A surface that mixes oily side chains with charges, hydroxyls and amides poses a double problem: a partner must cover the nonpolar parts without leaving polar groups buried and unpaired. The site considered here, on the putative type IV secretion system lipoprotein VirB7 from Sphingobacterium, is such a surface, built mainly from helices and loops. The binder is a nanobody. All structures and binding effects are computed rather than measured, and they may be mistaken.

Target sequence: MKKSIFFLLVALALASCQSKEGKIFSFVEDFNNSEIVNPLIKQSKAYYINKREANIDFIFNAEDSVITNDILKKSFSSILGQVINAHPDLNTLVNDGVIFNLRIFNQFGTKVIESPLNKDNIKDLNVF

Starting nanobody: EVQLVESGGGLVQAGGSLRLSCVASGINVRKGTLAWYRQPPGNERDWVATIVQDDTYYADSVKGRFTVSRDNAKNTLYLQMNSLEPEDTATYYCWDFIFNIWGQGTLVTVSS

Backbone model:
């Protein structure tokens, strides 16, 4: 048997064996390289934590005084629904048992919301 | 595609009432963070009112006179304007915070 065929078969087998941890790393990389889903988001960034957890941070640039902390808190599920719809792998990983710690910061760097996204609550938050 | 379309503007006498509508497509009004803004002639856009979940917020200049509401079955945001004054003359815009989308506006003229 030719060695080139053997190496191709091994390469195909390795490509199909992506671990859950590898899928989290791929999500984090893809999220951080993707377009921000809402122009009022100044910055968003995902962080790998461990094989069961990652963080996603959102910093809003709401210089208009009408976008208050209270409005951000009340808009959170809709903002999250927008993110989930733009990143379907997020839904897949959460249903596989990964917890994403979601953190929203206002334009002054104050953390307004921190909430886990997990299998138990993702359905209620993905309302789009 | 997300789209917001305002209607219901027109000419009204001071002290009168008018209801504006903003019909949404591509988003669910029930789950949105939606606002009314207005642009008086020759001026910048000013915030008027916001609705998110069951909560409403108003600029001081319109409190007690204007009421924002929505009809989820028609996917429509409303602005009920009572006790209108000439200073309320403006083009009124509907805005969605989540998608940062503006309607094209509807003109309200309040005469003396």
């Amino acid at each position: 048997m030719k060695k080139s065929i053997f190496f191709l078969l091994v390469a195909l087998a390795l490509a199909s064996c992506q671990s859950k941890e590898g899928k989290i790393f791929s999500f984090v990389e893809d999220f951080n390289n993707s377009e921000i889903v809402n122009p009022l988001i100044k910055q968003s960034k995902a962080y790998y934590i461990n094989k069961r957890e990652a963080n996603i941070d959102f910093i809003f640039n709401a210089e208009d005084s009408v976008i208050t902390n209270d409005i951000l808190k009340k808009s959170f599920s809709s903002i999250l629904g927008q993110v989930i719809n733009a990143h379907p792998d997020l839904n897949t990983l959460v249903n596989d048992g990964v917890i994403f710690n979601l953190r929203i910061f206002n334009q002054f760097g104050t953390k307004v919301i921190e909430s886990p996204l997990n299998k138990d609550n993702i359905k209620d938050l993905n309302v789009f | 595609e997300v789209q917001l379309v305002e209607s219901g503007g027109g000419l009204v006498q001071a002290g009168g009432s008018l209801r504006l509508s903003c019909v949404a497509s591509g988003i669910n009004v029930r789950k949105g963070t939606l606002a009314w803004y207005r642009q008086p002639p020759g001026n910048e856009r000013d915030w008027v009112a916001t609705i998110v979940q069951d909560d409403t917020y108003y600029a001081d200049s319109v409190k007690g006179r204007f009421t924002v509401s929505r009809d989820n079955a028609k996917n429509t945001l409303y602005l009920q304007m009572n006790s209108l004054e000439p200073e309320d003359t403006a083009t009124y815009y509907c805005w969605d915070f989540i998608f940062n989308i503006w309607g094209q506006g509807t003109l309200v003229t309040v005469s003396s």

Numbering runs sequentially along each chain and follows no antibody scheme. The nanobody's CDR3 loop lies between the target's N38–L40 loop and its helical residues S75 to Q82. CDR2 meets the target's D70, I71 and K74, and CDR1 reaches its S75, S78 and V127. Each mutant is built from, and compared with, the baseline, meaning the best design so far. Replacements are always in the nanobody.

The first mutant combines Q53->R, F97->N and F99->L. In CDR2, Q53 rests on the target's K74 and hydrogen-bonds to its backbone. In CDR3, F97 sits among the target's L40, F60, I67, S75 and I79, while F99 grazes its N38 and Q82. The model says these replacements greatly weaken the interface. No reliable pose emerges, so new contacts cannot be read. A small amide is plausibly a poor filler for a hydrophobic pocket, and the arginine brings positive charge near a lysine.

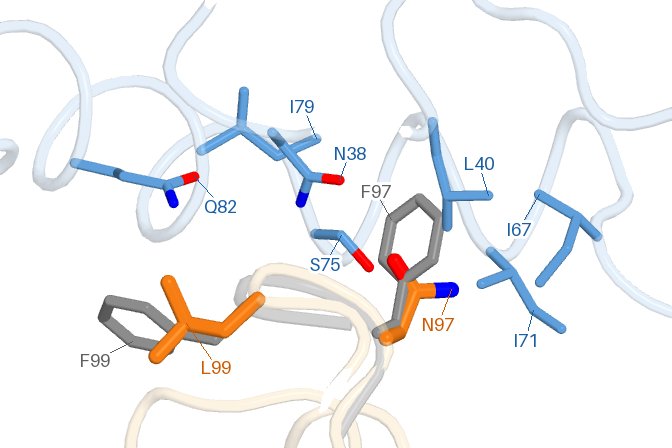
F97->N and F99->L overlaid on the baseline pose near the target's N38, L40, I67 and Q82, with old side chains gray, new ones orange and target residues blue. Dashes in these pictures mark polar contacts in a single prediction; the text follows the consensus of the predictions, so the two can differ.

The next mutant pairs F97->L, in the same pocket, with Y57->E. In CDR2, Y57 hydrogen-bonds to the target's D70 and K74 and lies against D70 and I71. The resulting complex is likely far looser than the baseline's. Its geometry is uncertain, but leucine offers less surface than phenylalanine, and glutamate may be repelled by the target's D70.

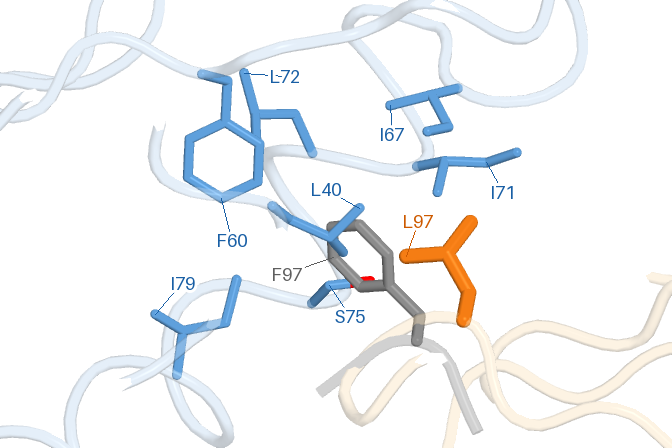
F97->L beside the target's L40, F60, I67 and I79.

T33->D changes a CDR1 residue that hydrogen-bonds to the target's S75. It comes with I98->M, at a CDR3 residue that touches the target's S78 and Q82 and bonds through backbone to N38 and Q82. When both are introduced, the predicted complex is much weaker, with no settled orientation. Burying a carboxylate may be costly, as may exchanging a branched side chain for a long, flexible one.

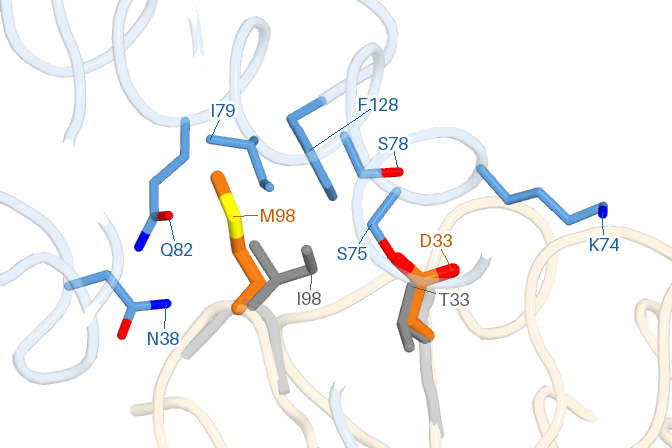
T33->D and I98->M overlaid on the baseline pose near the target's S75, S78 and Q82.

Y57->F removes the hydroxyl from the ring facing the target's D70 and K74, and F99->I alters the light contact with its N38 and Q82. Together they make predicted binding much weaker. The model cannot place this mutant with confidence. Phenylalanine cannot make tyrosine's side-chain hydrogen bonds, although losing the ring at 99 could matter too.

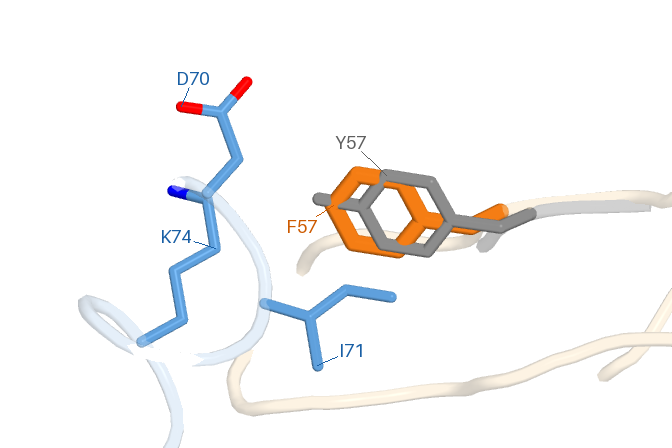
Y57->F beside the target's D70, I71 and K74.

Y57->F returns with N100->G, which strips the side chain from a CDR3 residue touching the target's P39 and L40. This binder is predicted to underperform the baseline, and its pose is again unresolved. The setback shared by both F57 mutants suggests that the hydroxyl is useful, though neither tests it alone.

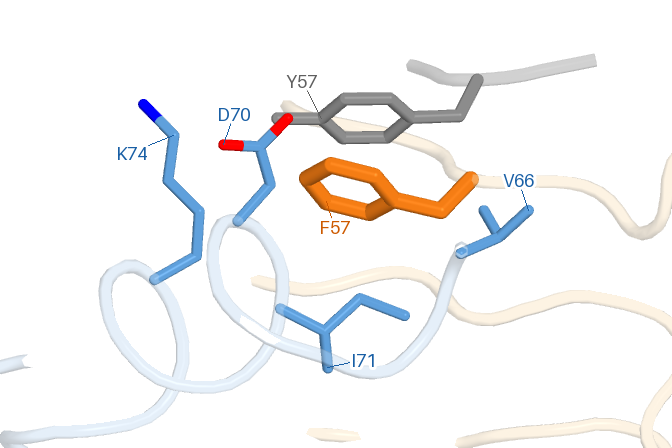
Y57->F with the target's V66, D70, I71 and K74.

G32->S adds a side chain at a CDR1 position with no steady contact, and I98->P changes the residue lying on the target's S78 and Q82. The model says the pair greatly strengthens the interface. S32 only brushes the target's S78 and V127. P98 keeps the backbone bond to the target's N38, loses the one to Q82 in this model, and touches F60, S78, I79 and Q82. Its neighbor F99 now settles on the target's Q82, N85 and F128, while the nanobody's D55 packs less against K74. Both replacements restrict the backbone and may help hold the loops in a fitting shape. This mutant becomes the baseline.

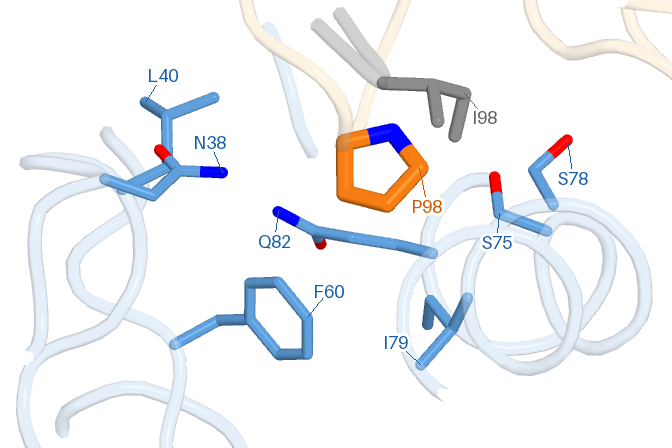
I98->P among the target's N38, F60, S78, I79 and Q82.

T33->N, P98->R and F99->R come next. T33 now bonds to the target's S75 and S78, P98 covers its I79 and neighboring residues, and F99 spans its G81, Q82, N85 and F128. The complex is likely far looser with these replacements, and no dependable structure results. Adjacent arginines probably suit this uncharged patch poorly, since it offers no carboxylate to repay their loss of water.

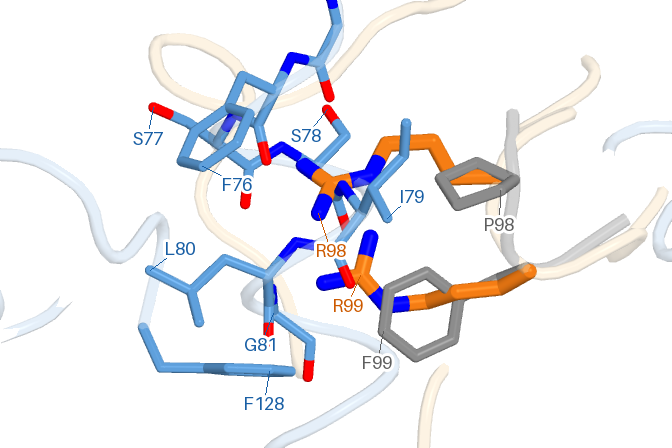
P98->R and F99->R overlaid on the baseline pose near the target's S78, I79, G81 and F128.

T50->V swaps a hydroxyl for a methyl at a CDR2 residue that now only skims the target's I71. N100->Y enlarges a residue resting on the target's L40. With both introduced, the predicted complex is tighter. V50 meets the target's V66, and Y100 extends across its N38, P39 and L40, although P98 loses touch with F60. Valine against valine and a ring against a proline-containing loop both bury nonpolar surface, so either may contribute. Both are carried into the new baseline.

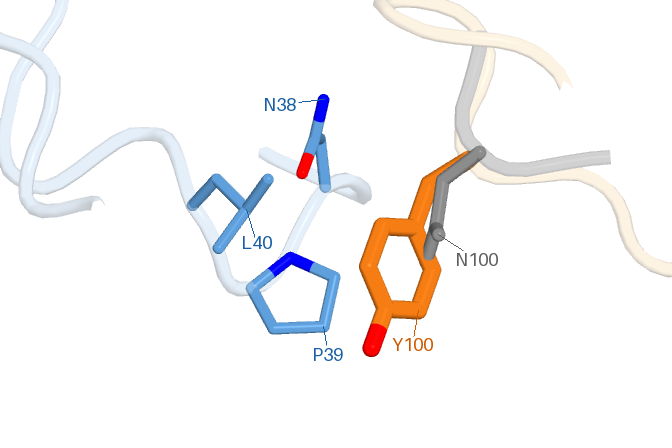
N100->Y beside the target's N38, P39 and L40.

F97->W enlarges the ring enclosed by the target's L40, F60, I67, L72, S75 and I79. P98->L changes its neighbor, which lies on the target's S78, I79 and Q82 and in this baseline bonds through backbone to both N38 and Q82. The pair makes predicted binding much weaker, leaving no trustworthy pose. Both residues remain hydrophobic, which suggests a problem of size or shape.

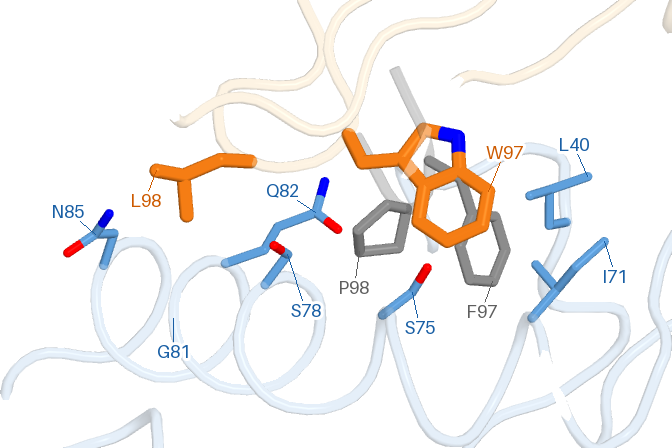
F97->W and P98->L near the target's L40, S75, S78 and Q82.

P98->L is then combined with Y57->H and Y100->F, which alter the tyrosines facing the target's D70 and K74 and its N38–L40 loop, respectively. The binder carrying them is predicted to fall far short of the baseline, and its placement is unclear. Leucine at 98 is again suspect, but the shorter histidine may also miss the hydrogen bonds of Y57.

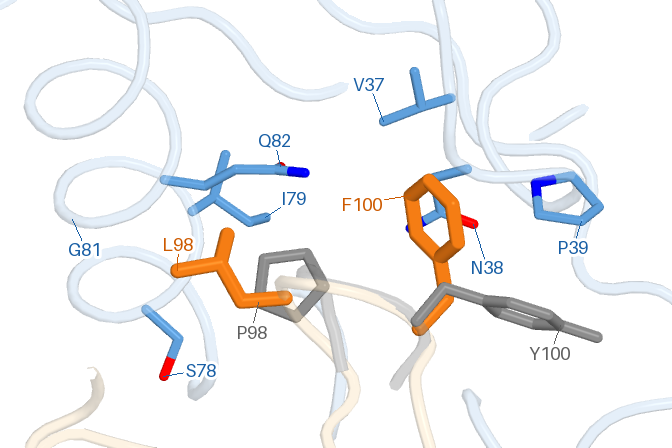
P98->L and Y100->F overlaid on the baseline pose near the target's N38, P39, I79 and Q82.

Another mutant joins N28->R, Q53->L and P98->V. In CDR1, N28 is at the fringe of the target's V127 and F128. Q53 still packs and bonds at the target's K74, and P98 covers its S78, I79 and Q82. The model says this set strengthens the interface. R28 remains peripheral, and L53 keeps the packing on K74 without the hydrogen bond. V98 covers the same residues as proline and retains the backbone bond to N38, but not to Q82. F97 also loses contact with the target's I79, and F99 with its G81, so the contacts do not explain the gain. Leucine may simply suit the hydrocarbon stem of lysine. All three replacements enter the baseline.

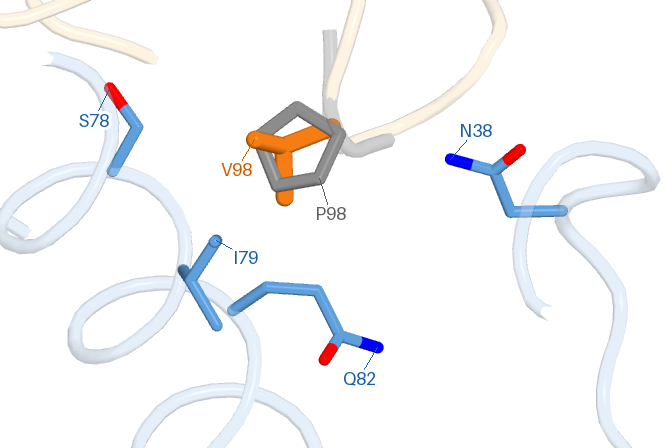
P98->V beside the target's N38, S78, I79 and Q82.

S32->F, F99->E and Y100->M follow. S32 lies lightly by the target's S78 and F128, F99 rests on its Q82 and F128, and Y100 covers its N38–L40 loop. This complex is likely far looser than the baseline's, and the model finds no convincing arrangement. CDR3 gives up two rings and puts a charge beside the target's F128, while the new ring at 32 may lack room.

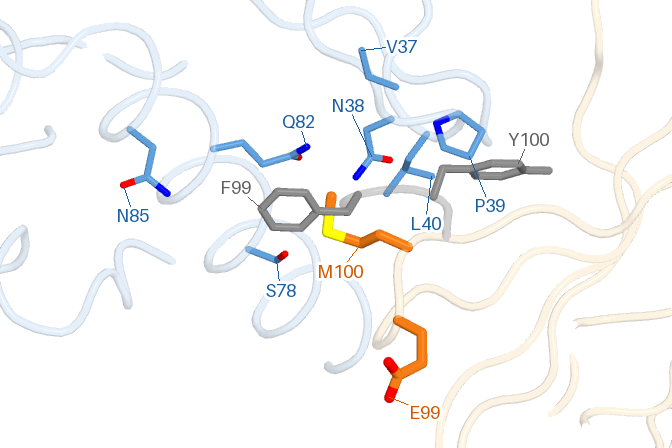
F99->E and Y100->M near the target's P39, L40, Q82 and N85.

V52->T places a hydroxyl on a CDR2 residue packed against the target's I71 and K74, and Y100->H shrinks the ring over its P39 and L40. Once they are introduced, the predicted complex is much weaker and its pose indeterminate. Both add polarity at largely nonpolar contacts, a plausible common cost.

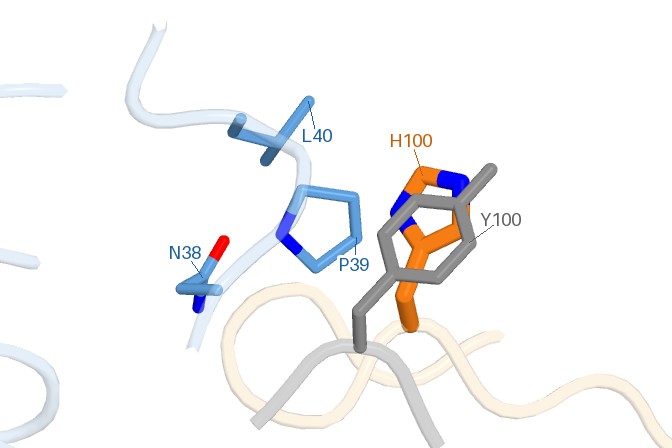
Y100->H beside the target's N38, P39 and L40.

V50->T, V98->I and Y100->N restore the starting residues at positions that touch, in turn, the target's V66, its S78, I79 and Q82, and its N38–L40 loop. The reversions make predicted binding much weaker. Here a pose can be read. T50 only grazes the target's V66 and I71, and N100 holds P39 alone. I98 keeps valine's packing and adds a backbone bond to Q82. Elsewhere, the nanobody's K31 shifts from V127 to N126, V52 leaves I71, and F99 leaves Q82. Lost packing appears to outweigh the extra hydrogen bond, in keeping with the earlier gain from V50 and Y100.

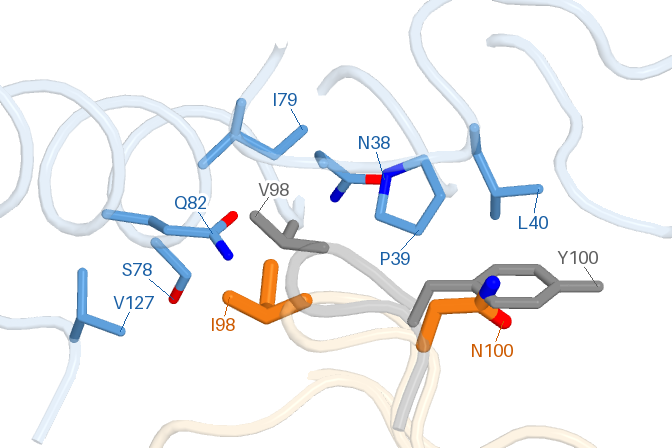
V98->I and Y100->N near the target's N38, P39, L40, I79 and Q82.

V98->Q and Y100->M change the residues lying on the target's I79 and its N38–L40 loop, respectively. This binder is predicted to underperform the baseline by a wide margin, with no well-defined contacts. Flexible chains replace a compact branch and a flat ring, and probably fit less snugly.

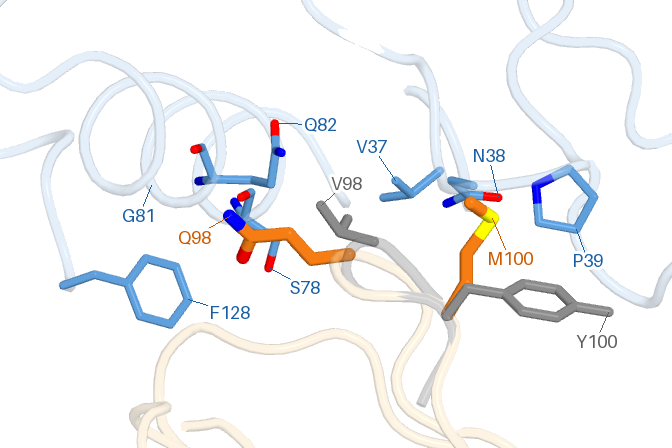
V98->Q and Y100->M overlaid on the baseline pose near the target's N38, P39, S78 and Q82.

T33->I removes the hydroxyl at the position bonded to the target's S75, and Y100->K replaces the ring over its P39 and L40. The model says they greatly weaken the interface, and it gives no firm pose. Each seems mismatched: a hydrocarbon faces a hydroxyl, and a charged chain faces a nonpolar patch.

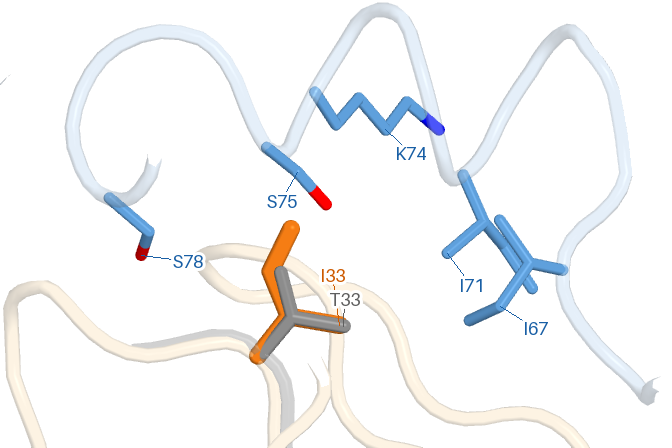
T33->I overlaid on the baseline pose near the target's I71, K74, S75 and S78.

S32->D puts a charge at the slight contact with the target's S78 and F128. F97->Y adds a hydroxyl to the ring surrounded by the target's L40, F60, I67, L72 and S75. The complex bearing both is likely far looser, and its structure is unresolved. The pocket may have neither room nor a partner for the hydroxyl, though the aspartate could also be responsible.

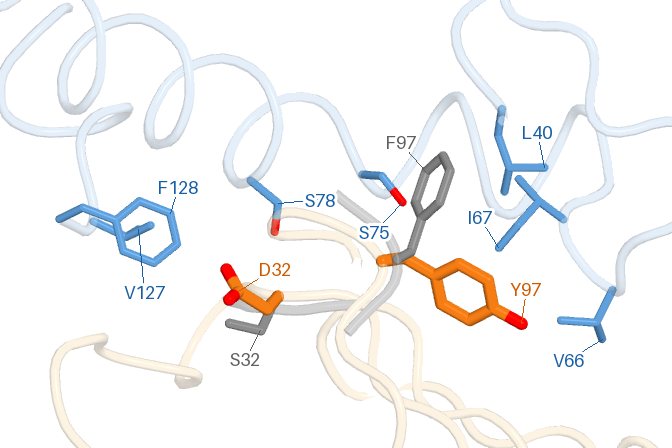
F97->Y and S32->D overlaid on the baseline pose near the target's L40, I67, S78 and F128.

T33->F, V98->Y and F99->L alter the residues that meet, respectively, the target's S75, its S78, I79 and Q82, and its Q82 and F128. With these introduced, the predicted complex is much weaker and cannot be reliably oriented. Large rings at 33 and 98 may crowd the target's helix, and phenylalanine cannot keep the side-chain bond to S75.

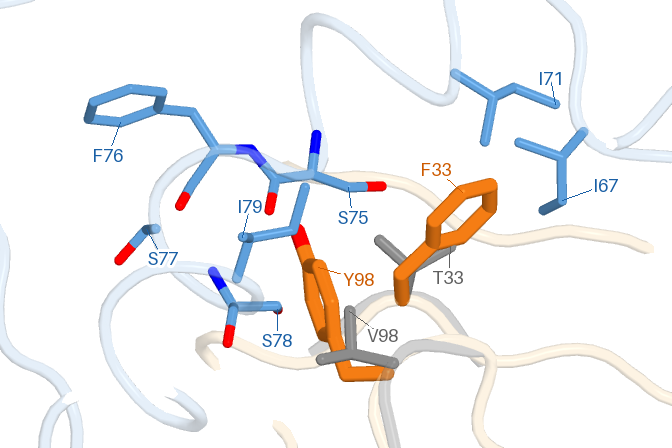
T33->F and V98->Y overlaid on the baseline pose near the target's S75, S78 and I79.

G26->S and I27->D change CDR1, where G26 has no steady contact and I27 just reaches the target's F128. They come with V52->L, at the contact with the target's I71 and K74. The set makes predicted binding much weaker, without a credible pose to explain why. Leucine may fit less well than valine, or the other replacements may disturb the shape of CDR1.

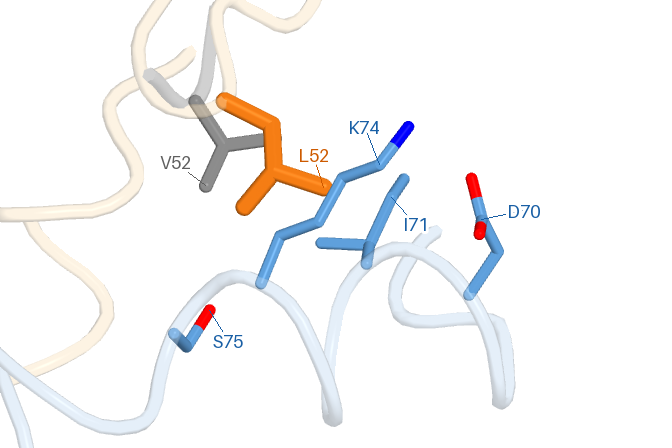
V52->L beside the target's D70, I71, K74 and S75.

The best design overall is the baseline reached with N28->R, Q53->L and P98->V. Relative to the start, it carries N28->R, G32->S, T50->V, Q53->L, I98->V and N100->Y. It is predicted to bind far better than the starting nanobody, and its interface is modelled with confidence.

Final sequence: EVQLVESGGGLVQAGGSLRLSCVASGIRVRKSTLAWYRQPPGNERDWVAVIVLDDTYYADSVKGRFTVSRDNAKNTLYLQMNSLEPEDTATYYCWDFVFYIWGQGTLVTVSS

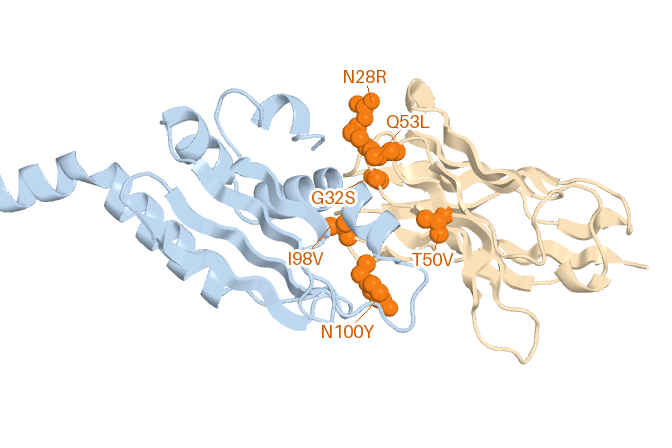
The whole final complex, with the target pale blue, the nanobody pale orange and the side chains that differ from the start as orange spheres.

Because every mutant changes several residues, the preferences at single positions remain inferences. The predictions favor a hydrophobic CDR3, with phenylalanine at 97 in the pocket formed by the target's L40, F60, I67 and L72, and W95 alongside on L40 and I67. They favor compact valine or proline at 98, against the target's S78, I79 and Q82, with backbone bonds from 97 and 98 to its N38. Rings complete the loop: F99 on the target's Q82 and F128, and Y100 across its N38–L40 loop.

In CDR2, the predictions favor nonpolar V50, V52 and L53 against the target's V66, I71 and the stem of K74. The favored polar residues have definite partners: T33 bonds to the target's S75, Y57 to its D70 and K74, and D55 forms a salt bridge with K74. They disfavor designs that alter the ring at 97, put long or bulky side chains at 98, give up the hydroxyl at 33 or 57, or trade the rings at 99 and 100 for charged or flexible chains.